# Ranking minibinder mutants against a YCII-related domain

The target was a YCII-related domain-containing protein from the Terrabacteria group.

Target sequence: MKYVLLFVETEQFADDLEAMSQSERDRAYQRVGEWFATHGDKIRSHRKLQEPGTATTVRMEGGDPVVTDGPFVEGKEVVSGFAEIEVADLDEALRVAKDWPGCPVVEIRPVE

Starting minibinder sequence: LPSEGPLTKDQAFKFFTKVFVLLENEKYDEGYQEVKDAAGSLTEENRKVFQKYFKDFLFMLEFYFGSNPKVQQAMKDMKEVGLN

This is the structural model for those sequences.
């Protein structure tokens, strides 16, 4: 079964990262590396995304397309990356997501 | 990395984290040299363990820096000395 993990960051998480010492940052990267070693064979595609300020949104409703700068929803929780995973079921997807040390929130979305 | 005895998981992760940080800081030549020196110093058995974790590390680099052409070139160069 296929799921998309949406990695979600908060303003507090960005502040916490900026405040980290080099030693704390090295350990955080090591934990992410361990996650890839454990779960990498389940990953079909993945990318970290640029900040939402780089987004462009196109809205097609109302006849003529409308183009705006920024993400389609402005909020305090922002999508920062994704991974498409192939696992047996939602319970396995939950284990993969719960192990992720790279951000404070992970949304699991089934793929059609 | 150890010159004798088995290469441990923790030793491999610490090494690849060091290389990751070098690439993040745009020290591409230093990162390359670290991989080249490590690959050249390992026993055949430890090289197999190293290469396994090296592939996981490359997967991590693709996540964070996959669109950066300098990192892509560094990854290509490191593959030549680390996986061969």
């Amino acid at each position: 079964m296929k799921y998309v993990l949406l990695f979600v960051e908060t303003e507090q998480f960005a502040d916490d990262l900026e405040a980290m010492s080099q030693s704390e940052r090295d350990r955080a990267y090591q934990r992410v590396g361990e996650w890839f070693a454990t779960h990498g064979d389940k990953i079909r595609s993945h990318r970290k995304l640029q900040e939402p300020g780089t987004a462009t949104t196109v809205r097609m409703e109302g006849g003529d397309p409308v183009v705006t700068d920024g993400p389609f929803v402005e909020g305090k929780e922002v999508v920062s990356g994704f991974a498409e995973i192939e696992v047996a079921d939602l319970d396995e997807a939950l284990r993969v997501a719960k192990d992720w040390p790279g951000c404070p929130v992970v949304e699991i979305r089934p793929v059609e | 990395l150890p010159s004798e005895g088995p290469l441990t998981k923790d030793q491999a992760f610490k090494f690849f984290t060091k290389v990751f940080v070098l690439l993040e800081n745009e020290k591409y030549d230093e990162g390359y040299q670290e991989v080249k020196d490590a690959a050249g110093s390992l026993t055949e058995e430890n090289r197999k363990v190293f290469q396994k974790y090296f592939k996981d590390f490359l997967f991590m680099l693709e996540f964070y820096f996959g669109s950066n052409p300098k990192v892509q070139q560094a990854m290509k160069d490191m593959k030549e000395v680390g996986l061969n």

All structures and outcomes described here were predicted by computation, and none was measured in an experiment.

## 1. Glycine in place of Lys14

The first mutant, with glycine in place of Lys14, ranked about level with the starting design, which remained the incumbent. In the binder's first helix, the lysine had only grazed the target's Gln30, and glycine did the same. Elsewhere, binder Asp56 gained contact with target Phe36, while binder Phe59 lost contact with target Ile43. The lysine side chain appeared to contribute little.

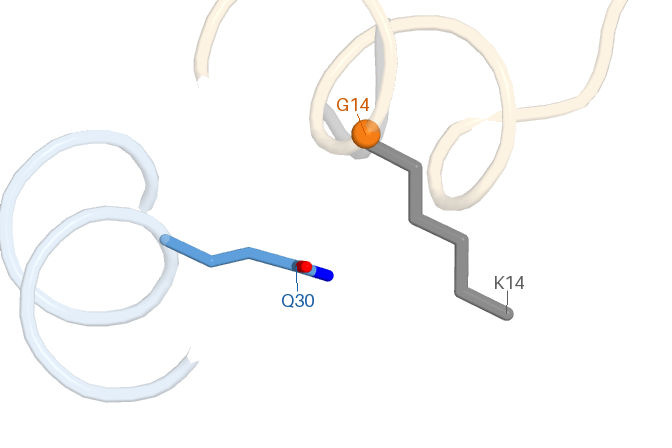
Glycine (orange) in place of Lys14 (gray), with the target's Gln30 in blue. The close-ups each come from a single predicted structure, whose polar contacts are dashed; the text goes by what most predictions agree on, which may be fewer bonds.

## 2. Tyrosine in place of Lys14

Tyrosine in place of Lys14 was predicted to impair binding and was not kept. The ring made no more of the target's Gln30 than lysine had, and binder Phe59 again lost touch with target Ile43. That loss had also occurred with glycine, at no overall cost, so the contacts did not clearly explain the decline.

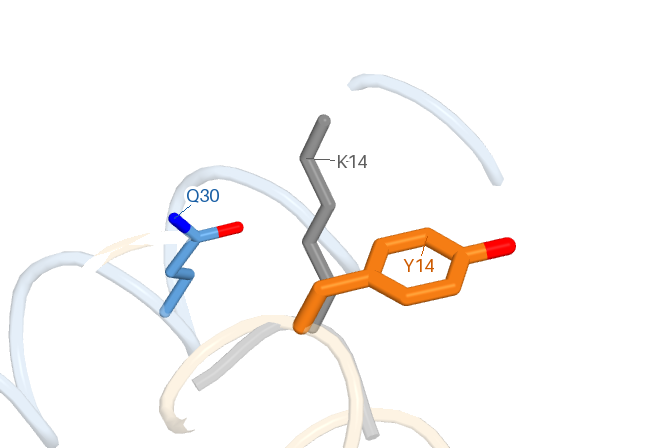
Tyrosine in place of Lys14, near the target's Gln30.

## 3. Glutamine in place of Lys14

With glutamine in place of Lys14, computed binding was essentially unchanged, and the incumbent stayed. Glutamine just brushed the target's Gln30, and binder Asp56 picked up contact with target Phe36. The mutation removed a positive charge while keeping a polar side chain, suggesting that the charge mattered little at this edge of the interface.

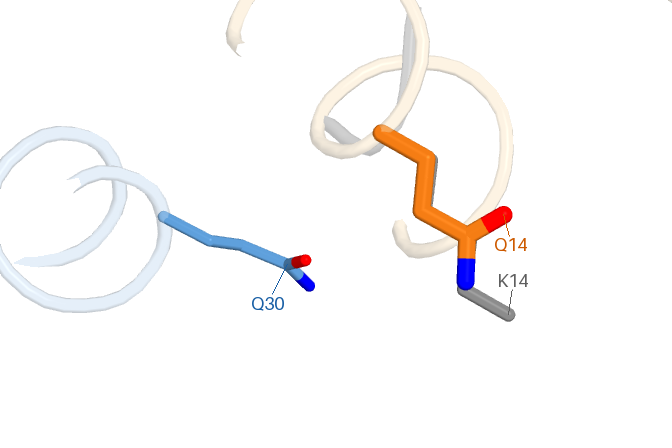
Glutamine in place of Lys14, shown with the target's Gln30.

## 4. Tyrosine in place of Phe20

The mutant with tyrosine in place of Phe20 ranked worse and was set aside. Both rings reached from the first helix to rest against the target's Tyr29, but binder Glu24 stopped packing against that residue, and binder Phe13 lost target Ala37. A like-charge pairing of binder Asp10 with target Glu34 also disappeared, without saving the mutant. Tyrosine differs from phenylalanine only by a hydroxyl, whose need for room and a polar partner may have disturbed the fit around target Tyr29.

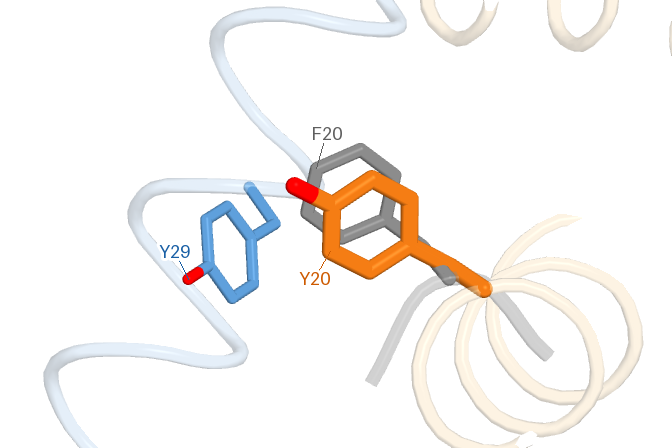
Tyrosine in place of Phe20, beside the target's Tyr29.

## 5. Leucine in place of Phe13

Leucine in place of Phe13 was predicted to improve binding, and this mutant became the incumbent. The phenylalanine, on the first helix, had lain against Gln30, Glu34 and Ala37 on a helical face of the target. Leucine kept the first two and gave up Ala37.

Around it, binder Lys9 gained packing and a salt bridge with target Glu34, binder Asp10 no longer sat close to that like charge, and binder Thr17 reached target Gln30. Binder Phe59 lost target Ile43. The smaller hydrophobic side chain may have let the helix settle more favorably, which would explain how a residue could touch less of the target while the design ranked better.

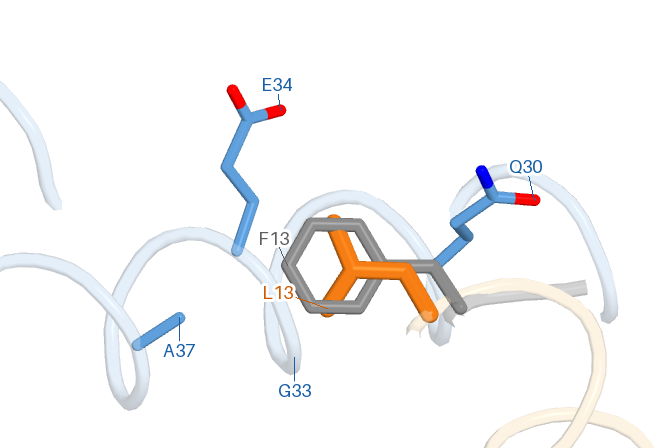
Leucine in place of Phe13, with the target's Gln30, Gly33, Glu34 and Ala37.

## 6. Leucine in place of Tyr64

Computed binding went down with leucine in place of Tyr64, so the incumbent kept its tyrosine. From the binder's third helix, the ring had pressed against the target's Val32 and Lys48, whereas leucine only skimmed those residues and Trp100. Binder Phe59 regained target Ile43 but lost a backbone hydrogen bond with target His46. Binder Lys52 lost its hydrogen bond to the backbone of target Ala37, and binder Lys9 its packing against target Glu34. Leucine probably lacked the reach to fill the ring's place.

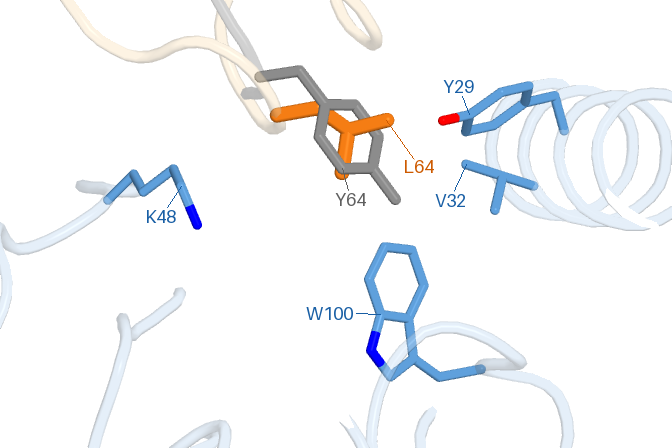
Leucine in place of Tyr64, among the target's Tyr29, Val32, Lys48 and Trp100.

## 7. Leucine in place of Phe59

A mutant with leucine in place of Phe59 was predicted to bind more tightly, and it took over as the incumbent, carrying Leu13 with it. On the third helix, phenylalanine had contacted the target's Phe36 and Gly40 and made a backbone hydrogen bond with His46. Leucine preserved all of this and also packed against target His46. A compact, branched side chain seemed to suit this junction of target helix and strand better than a broad, flat ring.

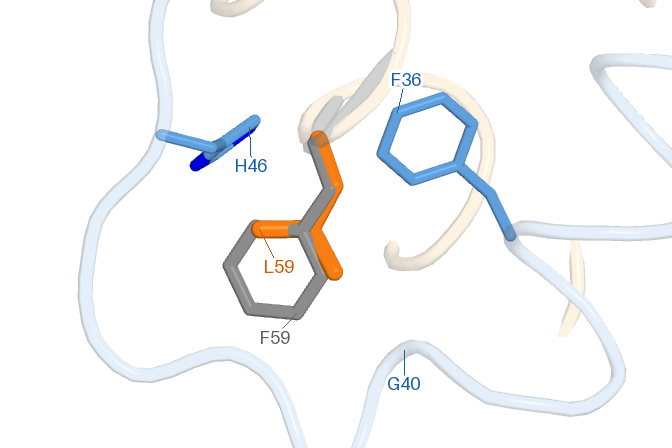
Leucine in place of Phe59, with the target's Phe36, Gly40 and His46.

## 8. Proline in place of Phe20

Proline in place of Phe20 ranked far worse than the incumbent and was dropped. Proline still met the target's Tyr29, and binder Val21 and Tyr64 gained contact with it too. However, binder Lys9 lost its packing and salt bridge with target Glu34, and binder Lys52 lost its hydrogen bond to the backbone of target Ala37. Proline lacks the amide hydrogen that helical hydrogen bonding requires, so a distorted first helix, together with the missing ring, was a plausible cause.

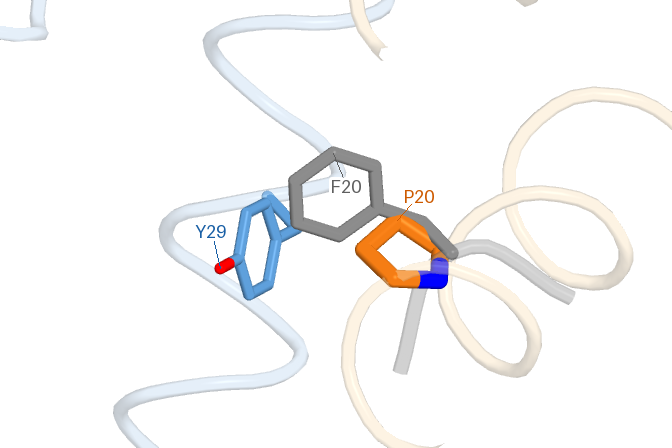
Proline in place of Phe20, next to the target's Tyr29.

## 9. Glutamine in place of Lys9

Glutamine in place of Lys9 left computed binding about where it was, and lysine was retained. This first-helix lysine had lain against the target's Glu34 and formed a salt bridge with it, while the uncharged glutamine made only glancing contact. Exposed salt bridges often yield little net energy because water already stabilizes both charges, and that may have been the case here.

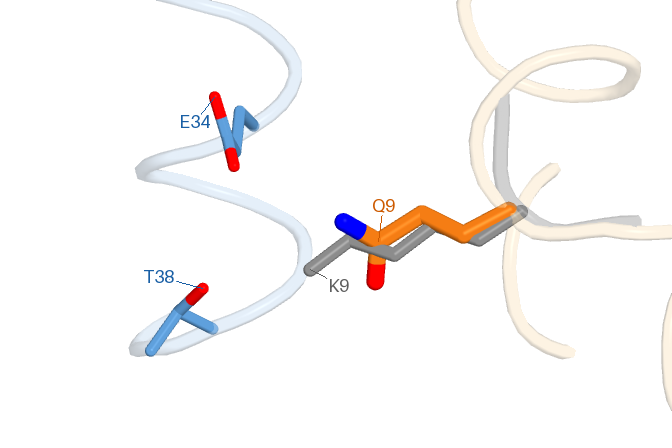
Glutamine in place of Lys9, with the target's Glu34 and Thr38.

## 10. Phenylalanine in place of Leu83

Putting phenylalanine in place of Leu83 made no appreciable difference to the ranking, and the incumbent stood. The position lay in a loop near the binder's C-terminus, where neither residue held a consistent contact with the target. The larger hydrophobic group apparently had no target surface to cover.

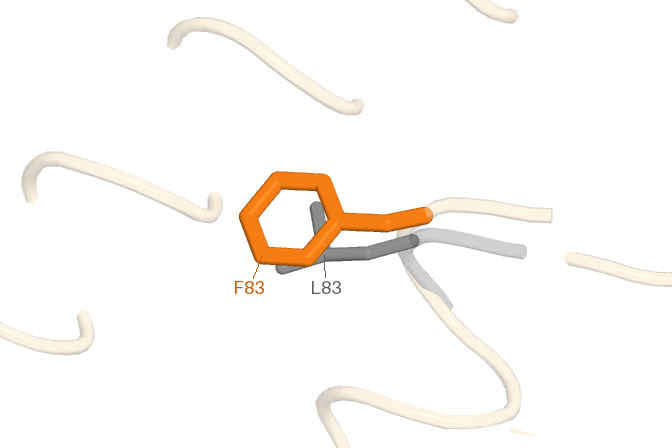
Phenylalanine in place of Leu83, with no target residue near enough to show.

## 11. Tyrosine in place of Phe63

The mutant carrying tyrosine in place of Phe63 ranked on a par with the incumbent and was not adopted. Phenylalanine, on the third helix, had nestled among the target's Phe7, Phe36, His46, Arg47, Lys48 and Trp100, with its backbone hydrogen-bonded to that of Lys48. Tyrosine kept the whole arrangement and added contact with target Gly81. This aromatic-rich pocket seemed to have room for a hydroxyl without rewarding it.

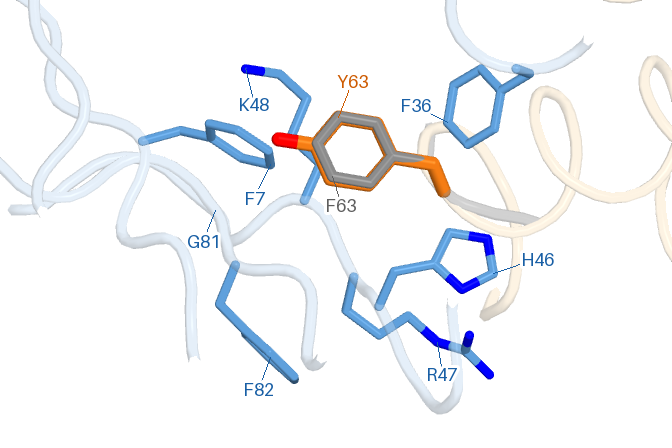
Tyrosine in place of Phe63, among the target's Phe7, Phe36, His46, Arg47, Lys48, Gly81 and Phe82.

## 12. Aspartate in place of Phe63

Aspartate in place of Phe63 was predicted to impair binding severely and was rejected. The mutant could not be placed reliably on the target, so there were no new contacts to interpret. The likely cause lay in what was exchanged: a ring that had fitted against target Phe7, Phe36 and Trp100 gave way to a short, charged group that is costly to take out of water.

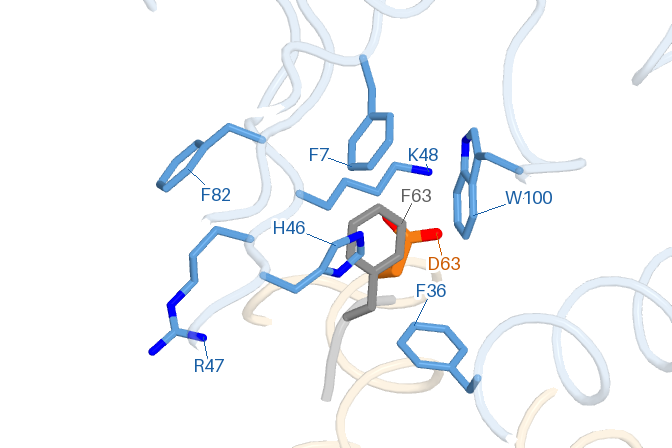
Aspartate in place of Phe63, with the target's Phe7, Phe36, His46, Arg47, Lys48, Phe82 and Trp100.

## 13. Leucine in place of Lys52

Computed binding held steady with leucine in place of Lys52, and the incumbent was unchanged. The lysine had extended from the third helix to hydrogen-bond with the backbone of the target's Ala37. Leucine's side chain could not make that bond and found no lasting contact of its own, which suggested that the bond was dispensable.

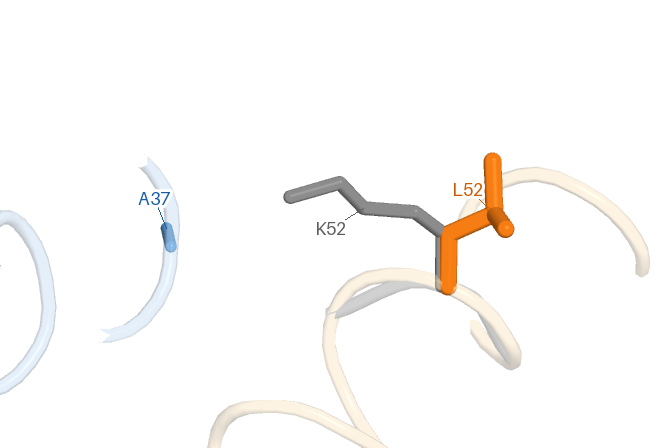
Leucine in place of Lys52, shown with the target's Ala37.

## 14. Glycine in place of Asp56

With glycine in place of Asp56, computed binding went up, and the mutation joined Leu13 and Leu59 in a new incumbent. The aspartate, on the third helix, had sat against the target's Phe36 and Ala37, whereas glycine only lightly touched these and Gly33. Binder Val21 gained contact with target Tyr29, and binder Lys52 traded its hydrogen bond to target Ala37 for packing.

Glycine usually destabilizes a helix. Here that cost may have been outweighed by removing a carboxylate from a nonpolar surface, by making room for a closer fit, or both. This mutant alone could not separate charge from size.

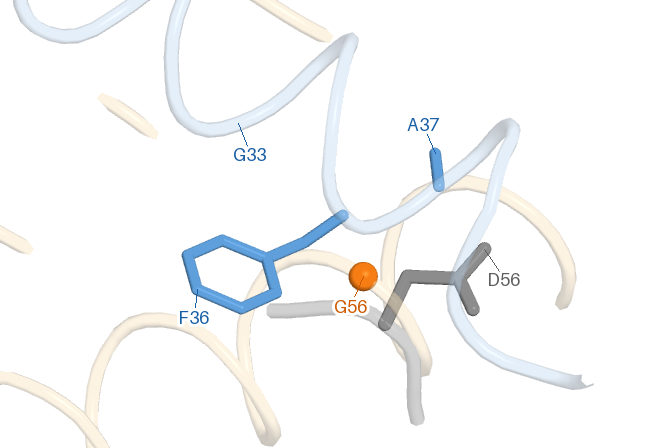
Glycine in place of Asp56, with the target's Gly33, Phe36 and Ala37.

## 15. Lysine in place of Pro69

Lysine in place of Pro69 ranked much the same as the new incumbent and was not carried forward. Neither residue, in the binder's fourth helix, engaged the target consistently. Binder Glu62 stopped packing against target Arg47 but kept its salt bridge, with no evident penalty.

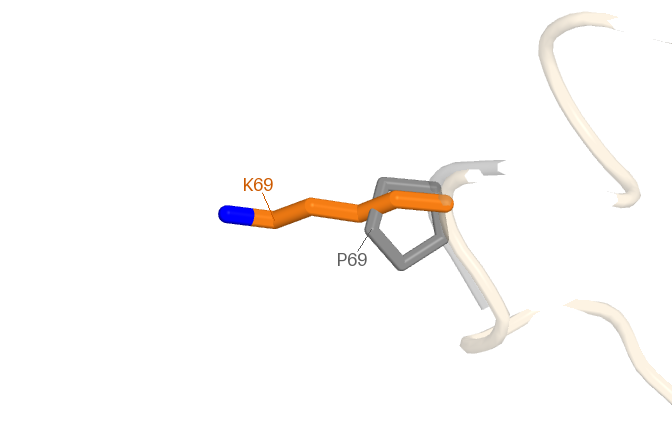
Lysine in place of Pro69, with no target residue close enough to appear.

## 16. Arginine in place of Lys9

A mutant with arginine in place of Lys9 was predicted to bind about as tightly as the incumbent, so lysine stayed. Arginine preserved the salt bridge to the target's Glu34 but not the packing. Together with the glutamine result, this implied that the position accepted long polar side chains, whether positive or neutral.

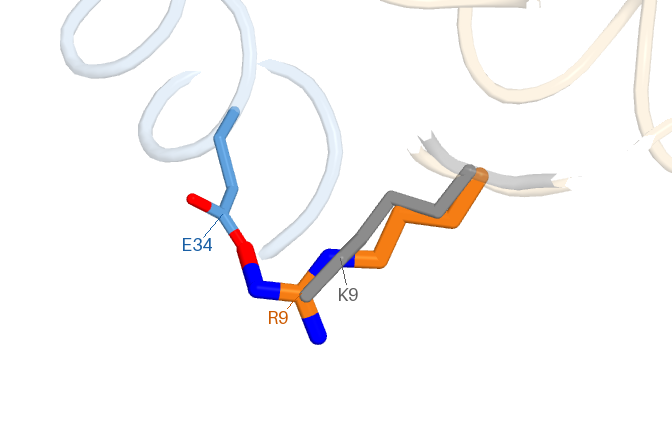
Arginine in place of Lys9, beside the target's Glu34.

## 17. Glutamate in place of Lys14

Glutamate in place of Lys14 had little effect on computed binding and was not retained. Like lysine, it made only marginal contact with the target's Gln30. Since even a charge reversal was tolerated, electrostatics at this position appeared unimportant.

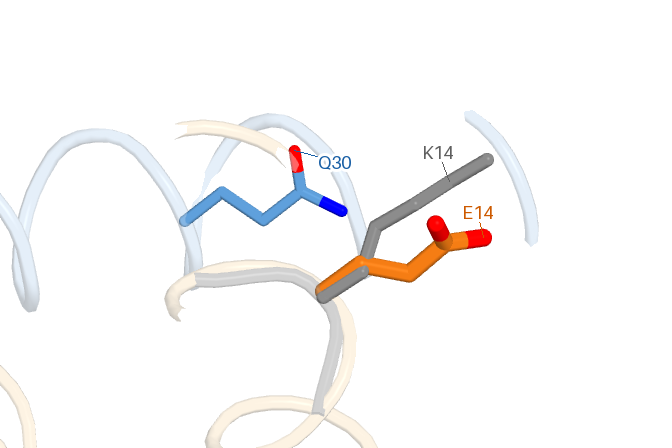
Glutamate in place of Lys14, near the target's Gln30.

## The best-ranked design

The overall best was mutant 14, which combined leucine in place of Phe13, glycine in place of Asp56 and leucine in place of Phe59. It ranked far better than the starting design, and its interface was predicted with confidence.

Final sequence: LPSEGPLTKDQALKFFTKVFVLLENEKYDEGYQEVKDAAGSLTEENRKVFQKYFKGFLLMLEFYFGSNPKVQQAMKDMKEVGLN

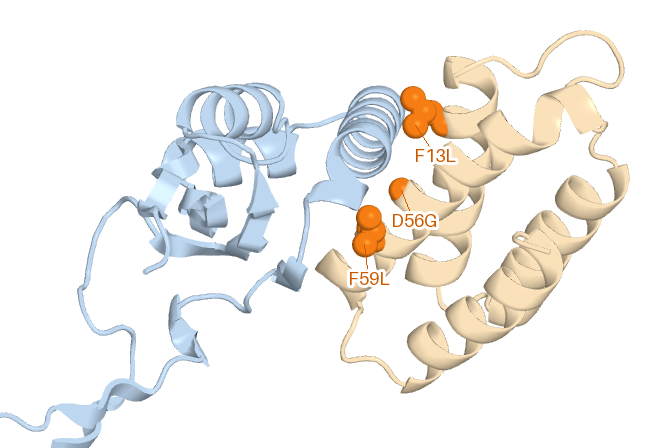
The final complex, with the target in pale blue, the binder in pale orange and the side chains that differ from the start as orange spheres.

## What this target wanted from a binder

The predictions favored an interface carried by the binder's first and third helices. On the third, position 63 called for an aromatic ring, either phenylalanine or tyrosine, in the pocket lined by target Phe7, Phe36 and Trp100. Tyrosine was preferred to leucine at 64, against target Lys48. Smaller residues did better nearby, with leucine at 59 and glycine at 56 facing the surface around target Phe36. Binder Met60 covered target Tyr29, Val32 and Phe36, and binder Glu62 paired with target Arg47, though neither was varied.

On the first helix, the predictions favored leucine at 13, against target Gln30 and Glu34, and phenylalanine at 20, which joined binder Thr17, Val21 and Glu24 around target Tyr29. The polar bonds from binder positions 9 and 52 seemed optional, and mutations away from the interface, at 69 and 83, brought no gain.

The choices to avoid in the binder, by these predictions, were above all aspartate at 63 and proline at 20, followed by tyrosine at 14 or 20 and leucine at 64. The best-ranked design kept its rings at 20, 63 and 64 and shed bulk or charge at 13, 56 and 59.